# Designing a minibinder against a DUF1800 domain-containing protein

The target is a DUF1800 domain-containing protein from a Flavobacteriales bacterium.

Target sequence: MALIVLLLVAPGCRPEPDVSFELQGLEVTPGFATKDRLKTNEQWVAIVHTNLFQAGMPANDLYNAARVFESIGDQSIAREVLLSNFFNQPDLDLLTREEMLEDLDAFIDETYLRFYTRFPTQAERTFVREFVLNNPGMTPELVYMSFSLSDEYRYY

Starting binder sequence: DKESEEFVKFIRERIDELKNFSYEELTKIIVKLANIVSEKYNLSENERQRLKVRIFAYPFSDDDFKEALILIIKALLKALE

Folding the sequences together gives this model.
Amino acid sequence: MALIVLLLVAPGCRPEPDVSFELQGLEVTPGFATKDRLKTNEQWVAIVHTNLFQAGMPANDLYNAARVFESIGDQSIAREVLLSNFFNQPDLDLLTREEMLEDLDAFIDETYLRFYTRFPTQAERTFVREFVLNNPGMTPELVYMSFSLSDEYRYY
Amino acid sequence: DKESEEFVKFIRERIDELKNFSYEELTKIIVKLANIVSEKYNLSENERQRLKVRIFAYPFSDDDFKEALILIIKALLKALE
Repeated sequence: MALIVLLLVAPGCRPEPDVSFELQGLEVTPGFATKDRLKTNEQWVAIVHTNLFQAGMPANDLYNAARVFESIGDQSIAREVLLSNFFNQPDLDLLTREEMLEDLDAFIDETYLRFYTRFPTQAERTFVREFVLNNPGMTPELVYMSFSLSDEYRYY
Repeated sequence: DKESEEFVKFIRERIDELKNFSYEELTKIIVKLANIVSEKYNLSENERQRLKVRIFAYPFSDDDFKEALILIIKALLKALE
């Protein structure tokens, strides 16, 4: 889990590599090492597509997505590229932020069920609610992106 | 910036007390510290969004959820050293 630099734009010798290193350390968990439960790149892509579009990913598109992973050595960047591509597709029907906020707890529950197949704990609900409410830039797109990139989503 | 420095100092002085904070309070601290980090490093809008996405995604699946939030706070404070 060697995310270099990284939230600070340019790779290389930045005076604050500790920001990226500390955030990388937070993302590395012991549960992450449960190897039999980790999705392959193809499984991750197919499941993300199903969760976003509620439809199976065509085999040809799955093949093309796998080639993105081969072409981009950094898997974290490859996943972000694929997610960006999915969110730019015109048939993706996401709520606006205003629609999300009309019943935020329902949105949170539906998101947990969609991505994690469970309800949030009360602590998780509080975190998600407050994070969304205190960050005007958190749209439904960014919430789904966060869930798709989370360590829990990468496991079964 | 001076207000931000005072907030950072306030939280640093209370590191050992963070476990007594509510989840709501810890989350607000995280959001504010992330904004301070974003300003310190003059992050672009895309970089700010990516920082928030990574913070938001971190604590899920953790058996000790409050400790996960506290670790995020410690990491953000370290970035501000």

All structures here are computed, and every statement about binding comes from a prediction rather than a measurement.

## 1. Phe65 to Trp

Problem: What happens when the binder's Phe65, in helix 4, becomes Trp?

Solution: Predicted affinity falls sharply. Phe65 rests against the target's Ala123, Glu124 and Phe127, but the variant has no reliably modelled binding position. The larger ring may not fit, and Phe stays.

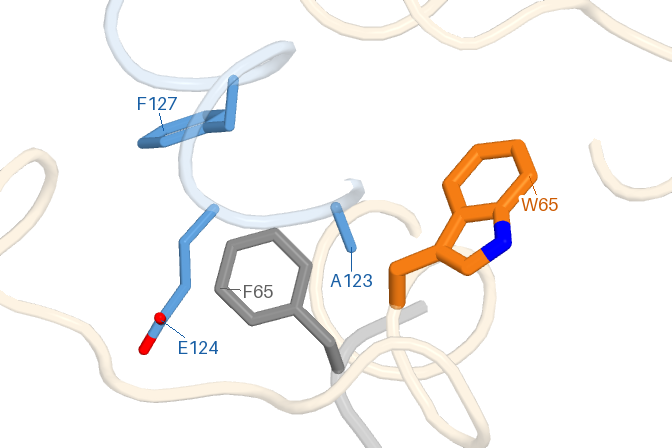
Phe65 to Trp near Ala123, Glu124 and Phe127, with the old side chain gray, the new one orange and target residues blue. Throughout, dashed lines are the polar contacts of just the one model drawn; the discussion ignores those that don't recur across predictions.

## 2. Arg50 to Tyr and Ile55 to Val

Problem: How does helix 3 take Arg50 to Tyr together with Ile55 to Val?

Solution: Predicted affinity drops steeply, and neither mutation is kept. Arg50 forms a salt bridge with target Glu80, and Ile55 touches target Phe131. The variant gives up a charge and a methyl group and cannot be placed confidently; either change could be responsible.

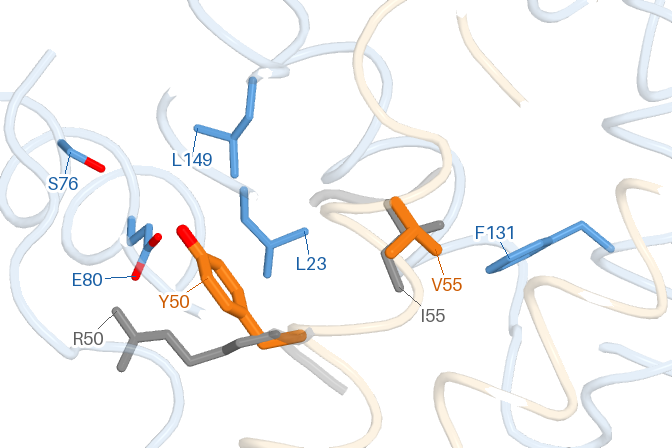
Arg50 to Tyr and Ile55 to Val, overlaid on the earlier pose, near target Leu23, Glu80 and Phe131.

## 3. Tyr23 to Arg

Problem: What does Tyr23 to Arg do in the binder's helix 2?

Solution: It brings a large fall in predicted affinity. Tyr23 lies against target Ala123 and Thr126, and with Arg the complex becomes uncertain. A flexible, charged chain probably covers these small residues less well than a ring. Tyr remains.

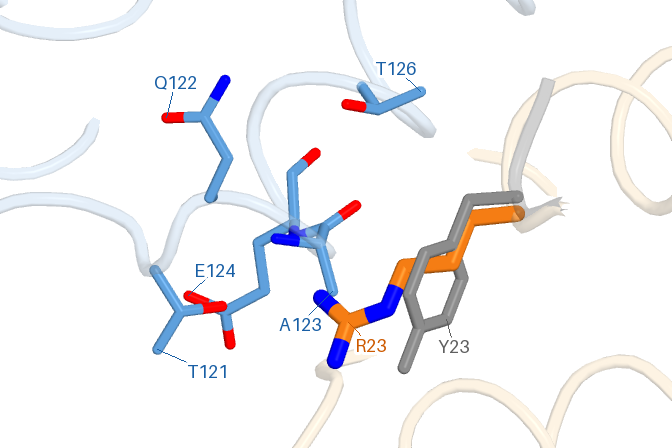
Tyr23 to Arg, overlaid on the earlier pose, near target Ala123 and Thr126.

## 4. Ser61 to Tyr

Problem: How does Ser61 to Tyr affect the loop after helix 3?

Solution: Predicted affinity falls a long way, so Ser stays. Its side chain and backbone both hydrogen-bond to target Glu152, whereas the variant finds no dependable placement. Tyr also has a hydroxyl, but its ring may be too bulky here.

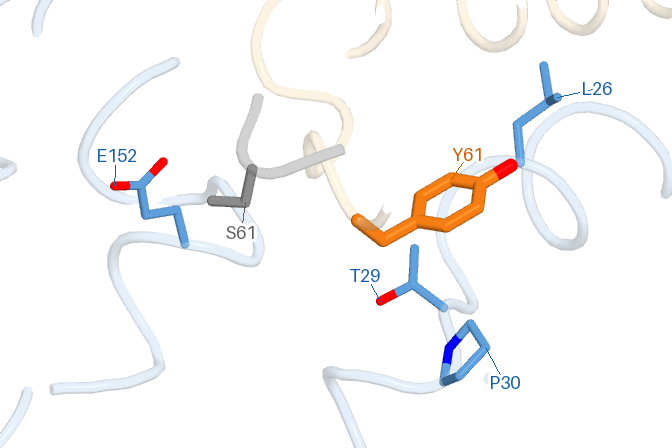
Ser61 to Tyr, overlaid on the earlier pose, near target Thr29, Pro30 and Glu152.

## 5. Phe56 to Arg

Problem: What follows from Phe56 to Arg in helix 3?

Solution: A steep fall in predicted affinity rules it out. Phe56 sits in a mostly hydrophobic pocket formed by the target's Phe127, Val128, Phe131, Met138, Val143, Ser146 and Phe147. No trustworthy complex emerges with Arg, probably because burying a charge there is costly.

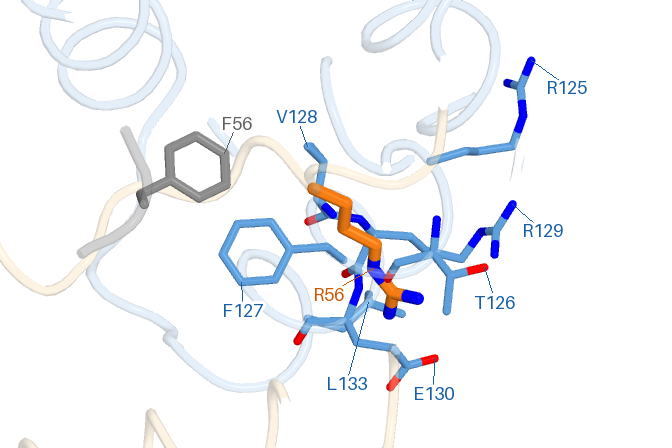
Phe56 to Arg, overlaid on the earlier pose, near target Phe127 and Val128.

## 6. Asn35 to Leu

Problem: Does Asn35 to Leu, in helix 2, alter predicted affinity?

Solution: It stays about level. Asn35 only grazes target Asn135, and Leu makes no lasting contact, suggesting a peripheral position. A few contacts elsewhere, with target Leu26 and Phe131, disappear at no evident cost. Asn is retained.

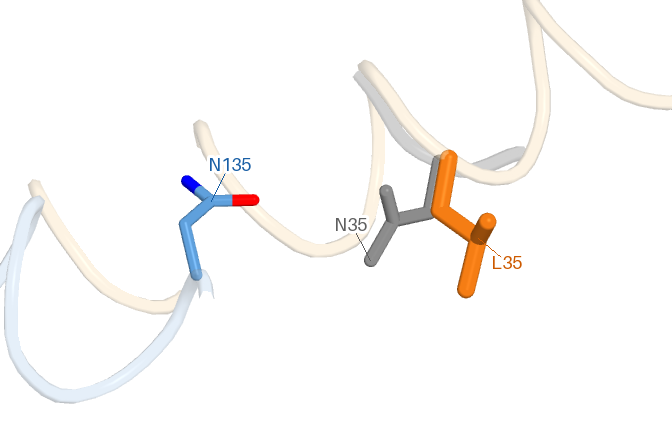
Asn35 to Leu beside target Asn135.

## 7. Val53 to Ile

Problem: What comes of Val53 to Ile in helix 3?

Solution: Predicted affinity holds steady. Both side chains meet target Leu142 and Ser146, so the extra methyl appears tolerated but unneeded. Binder Ala75 also reaches target Leu23. The starting sequence remains the best design so far.

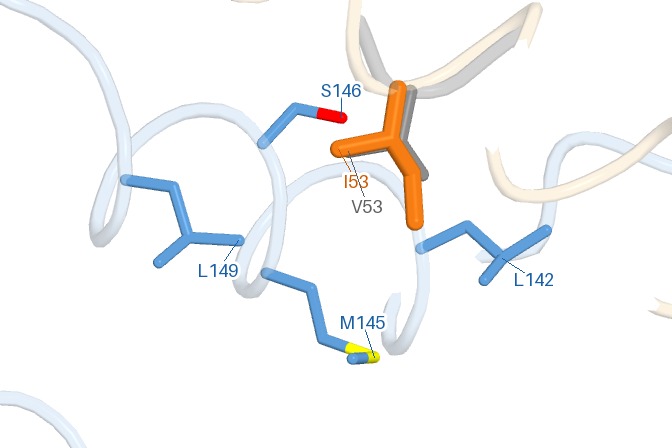
Val53 to Ile near target Leu142 and Ser146.

## 8. Lys19 to Glu

Problem: How does the binder respond to Lys19 to Glu in helix 1?

Solution: Predicted affinity rises, making this variant the best design so far. Neither residue holds a contact with the target, so the effect is presumably indirect. The binder settles differently: its Val53 backbone hydrogen-bonds to target Ser146 and its Phe60 meets Ser150, while a contact with target Val19 and a hydrogen bond to Leu26 are lost.

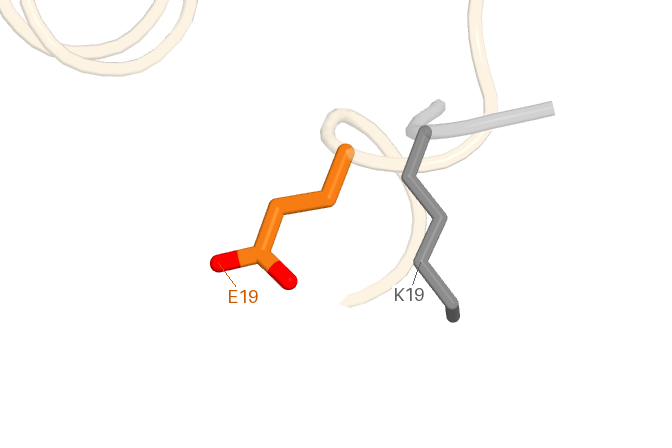
Lys19 to Glu, with no target residue close enough to draw.

## 9. Ser61 to Asp

Problem: With Glu19 in place, what does Ser61 to Asp do?

Solution: Predicted affinity falls, and Asp is dropped. Ser61 now touches target Asp151, a contact Asp does not keep, perhaps because the two carboxylates repel. The binder moves, gaining contacts with target Val19 and Met138 but losing Val53's hold on Leu142 and Ser146 and Arg54's salt bridge to Glu80.

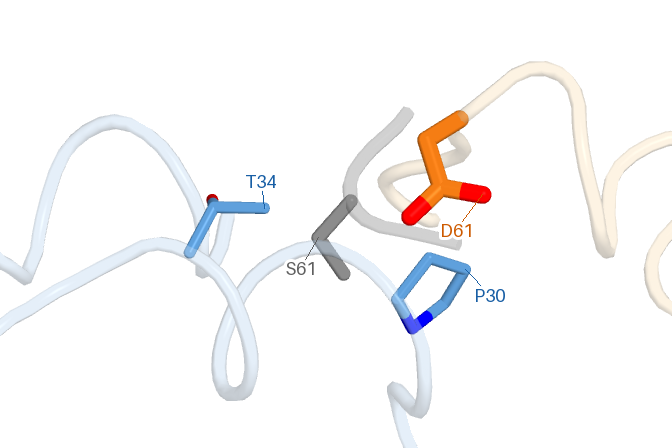
Ser61 to Asp near target Pro30 and Thr34, with the old binder overlaid on the new pose.

## 10. Glu24 to Lys

Problem: What is the effect of Glu24 to Lys in helix 2?

Solution: Predicted affinity hardly changes. Binder Glu24 lies against the like-charged target Glu130. Lys removes that pairing and keeps the contact, but forms no salt bridge. The repulsion seems to cost little, and Glu stays.

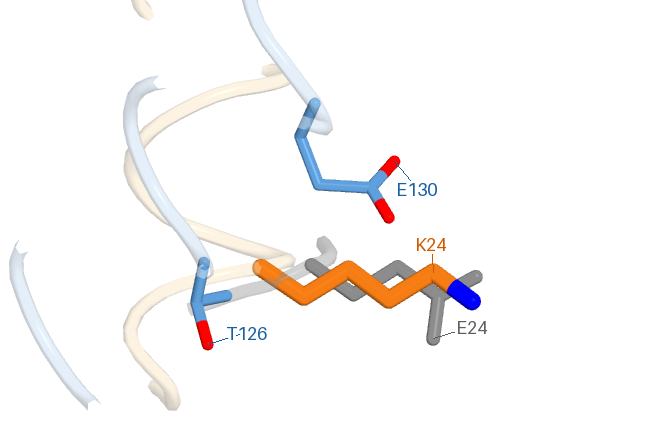
Glu24 to Lys near target Thr126 and Glu130.

## 11. Lys52 to Leu

Problem: How does Lys52 to Leu fare in helix 3?

Solution: Predicted affinity is much the same, so Lys is kept. It touches and hydrogen-bonds to target Asn135. In a shifted complex, Leu meets both Asn135 and Phe131, and the added nonpolar contact may simply offset the missing bond.

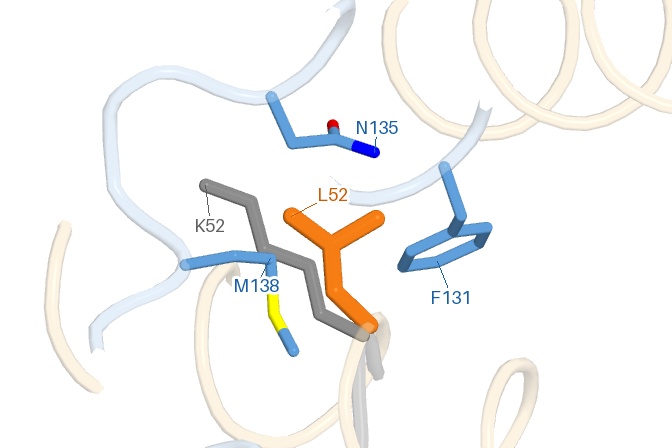
Lys52 to Leu near target Phe131, Asn135 and Met138, with the old binder overlaid on the new pose.

## 12. Lys28 to Glu

Problem: What does Lys28 to Glu bring to helix 2?

Solution: It lowers predicted affinity and is discarded. Lys28 brushes target Glu130 and Asn134, while Glu holds neither. The binder repositions, and its Phe60 leaves target Ser150. Another negative charge near Glu130 may be unfavorable, though the original contact is faint.

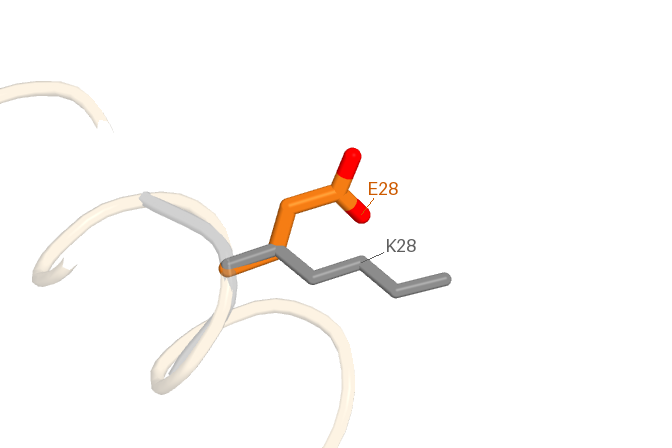
Lys28 to Glu, with the old binder overlaid on the new pose and no target residue close enough to draw.

## 13. Glu24 to His

Problem: Back in helix 2, what happens with Glu24 to His?

Solution: Predicted affinity falls heavily, and Glu stays. His keeps the contact with target Glu130 and even adds a hydrogen bond, but the binder shifts and its Phe60 loses target Ser150. Since Lys was tolerated, losing the negative charge is an unlikely cause. These contacts do not explain so large a fall.

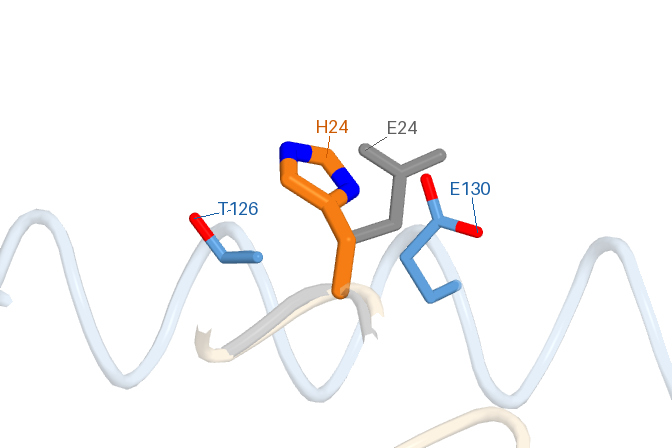
Glu24 to His near target Thr126 and Glu130, with the old binder overlaid on the new pose.

## 14. Asp62 to Arg

Problem: What does Asp62 to Arg do in the loop after helix 3?

Solution: Predicted affinity rises, and Arg62 joins Glu19 in the best design so far. Asp62 pairs with target Arg14. Arg instead forms a salt bridge with target Asp151, rests against Val28 and hydrogen-bonds to its backbone. This long, positive side chain plausibly helps by linking two stretches of the target. As the binder adjusts, Val53's bond to target Ser146 and Phe60's contact with Ser150 lapse.

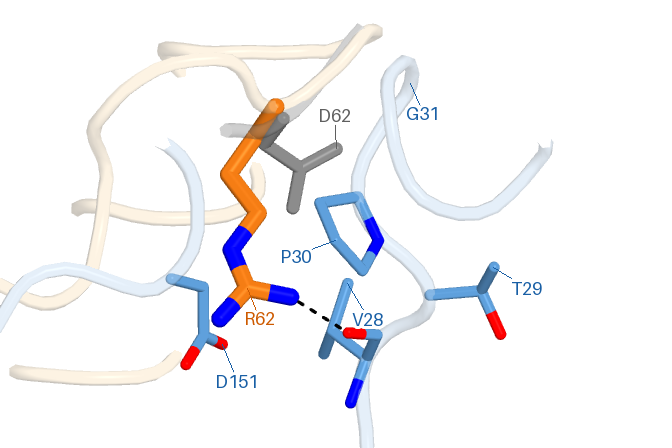
Asp62 to Arg near target Val28, Thr29 and Asp151, with the old binder overlaid on the new pose.

## 15. Val31 to His

Problem: How does helix 2 take Val31 to His?

Solution: The fall in predicted affinity is large. Val31 nestles against target Phe131 and Asn134, and the variant has no convincing bound arrangement. A larger, polar ring probably suits this spot poorly, so Val remains.

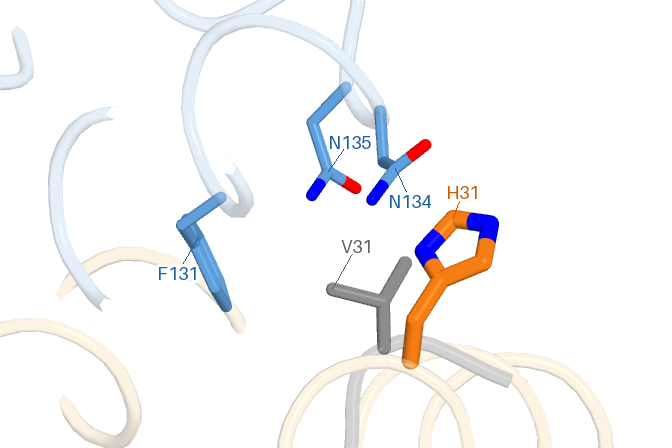
Val31 to His near target Phe131, Asn134 and Asn135.

## 16. Lys52 to Phe and Ser61 to Gly

Problem: What results from Lys52 to Phe in helix 3 together with Ser61 to Gly in the loop?

Solution: Predicted affinity rises, and both mutations enter the best design so far. Phe52 keeps Lys52's contacts with target Phe131 and Asn135, but not the Met138 contact or the hydrogen bond to Asn135. Ser61 by now hydrogen-bonds to target Gly31, Glu124 and Glu152, whereas Gly only skims Gly31, Phe32 and Glu152.

The binder reseats, bringing its Tyr41 onto target Phe21 and restoring the Val53 bond to Ser146 and the Phe60 contact with Ser150. Aromatic contact or a freer loop could help, but neither mutation is tested alone.

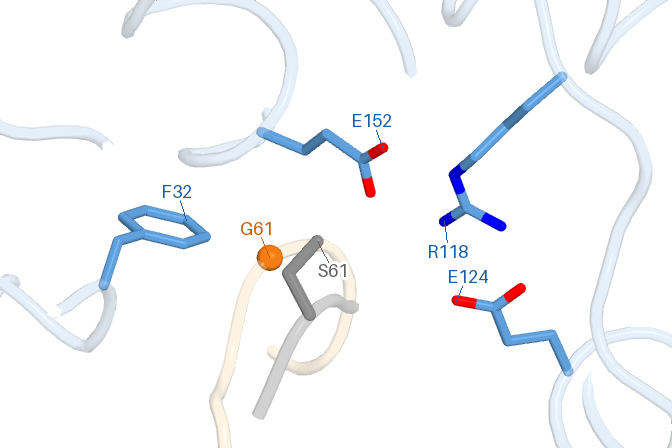
Ser61 to Gly near target Phe32, Glu124 and Glu152.

## 17. Asn35 to Gln and Phe56 to Ile

Problem: What happens when Asn35 to Gln in helix 2 accompanies Phe56 to Ile in helix 3?

Solution: Predicted affinity falls, and both are set aside. Gln35 lightly touches target Asn134 and Asn135, where Asn had no stable contact. Ile56 still meets target Phe131, Met138 and Ser146, but no longer Phe127, Val128, Val143 or Phe147. Gains elsewhere, including a salt bridge from Arg54 to target Glu80, do not compensate. An underfilled pocket is a plausible cause, though the two mutations cannot be separated.

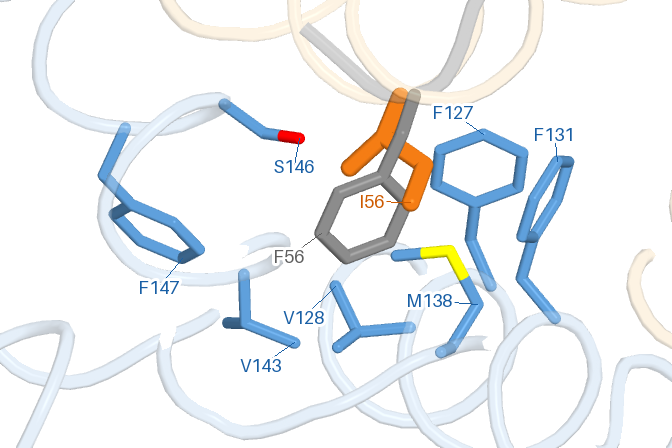
Phe56 to Ile among target Phe127, Val128, Phe131, Met138, Val143, Ser146 and Phe147.

## 18. Thr27 to Ala and Ile72 to Leu

Problem: How do Thr27 to Ala in helix 2 and Ile72 to Leu in helix 4 fare together?

Solution: Predicted affinity is essentially unchanged, and neither is carried forward. Ala27 keeps target Phe127 and Glu130 but loses Phe131, while Leu72 gives up the contact with target Leu26. The binder moves, its Tyr41 leaving target Phe21 and its Arg54 pairing with Glu80, so losses and gains may balance.

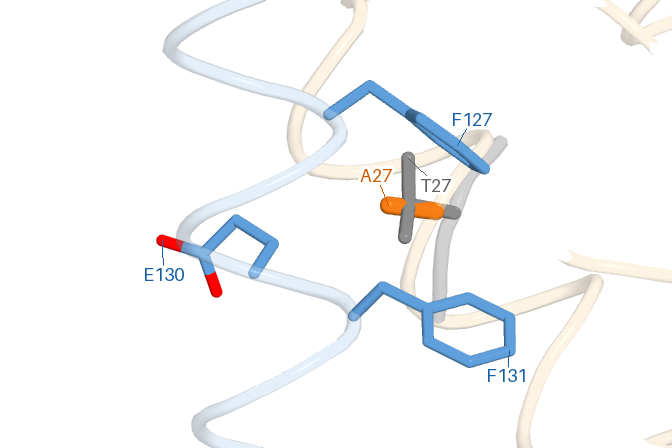
Thr27 to Ala near target Phe127, Glu130 and Phe131.

## 19. Pro59 to Leu

Problem: What follows from Pro59 to Leu at the end of helix 3?

Solution: Predicted affinity falls sharply, so Pro stays. Both residues touch target Phe127, but the binder is displaced. It gains contacts with target Glu22, Leu26 and Leu149, while its Tyr41, Val53 and Ile55 lose interactions with Phe21, Ser146 and Phe131, respectively. Proline's rigid ring may set the shape of the following loop.

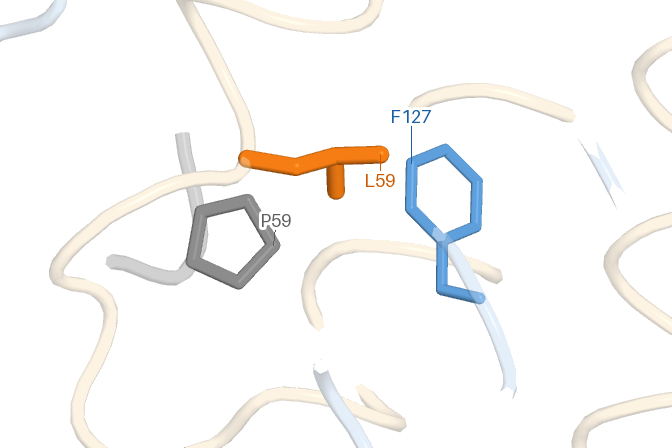
Pro59 to Leu beside target Phe127.

## The final design

The best design overall is variant 16, carrying Lys19 to Glu, Lys52 to Phe, Ser61 to Gly and Asp62 to Arg. Its predicted affinity is far above the starting binder's, and its interface is modelled with confidence.

Final sequence: DKESEEFVKFIRERIDELENFSYEELTKIIVKLANIVSEKYNLSENERQRLFVRIFAYPFGRDDFKEALILIIKALLKALE

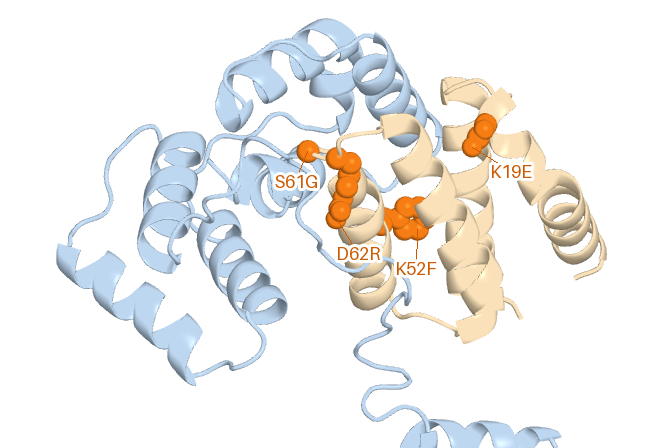
The whole final complex, with the target pale blue, the binder pale orange and side chains that differ from the start as orange spheres.

## What this target wants from a binder

The predictions favor a hydrophobic center around the target's Phe127, Phe131 and Phe147. Binder Phe56 fills the pocket, supported by Ile55, Pro59 and Phe60. Around it they favor Tyr at 23, compact Val at 31, Phe at 65 and either Val or Ile at 53.

At the edges, they favor Arg62 reaching target Asp151 and the backbone near Thr29. Binder Arg50 and Arg54 also form modelled salt bridges, both with target Glu22 and Arg50 with Glu80, though neither is tested alone. Phe52 and Gly61 are favored as a pair, and Glu19 helps without touching the target.

The predictions argue against Arg at binder positions 23 and 56, Trp at 65, His at 24 or 31, Leu at 59, Glu at 28, and Tyr or Asp at 61.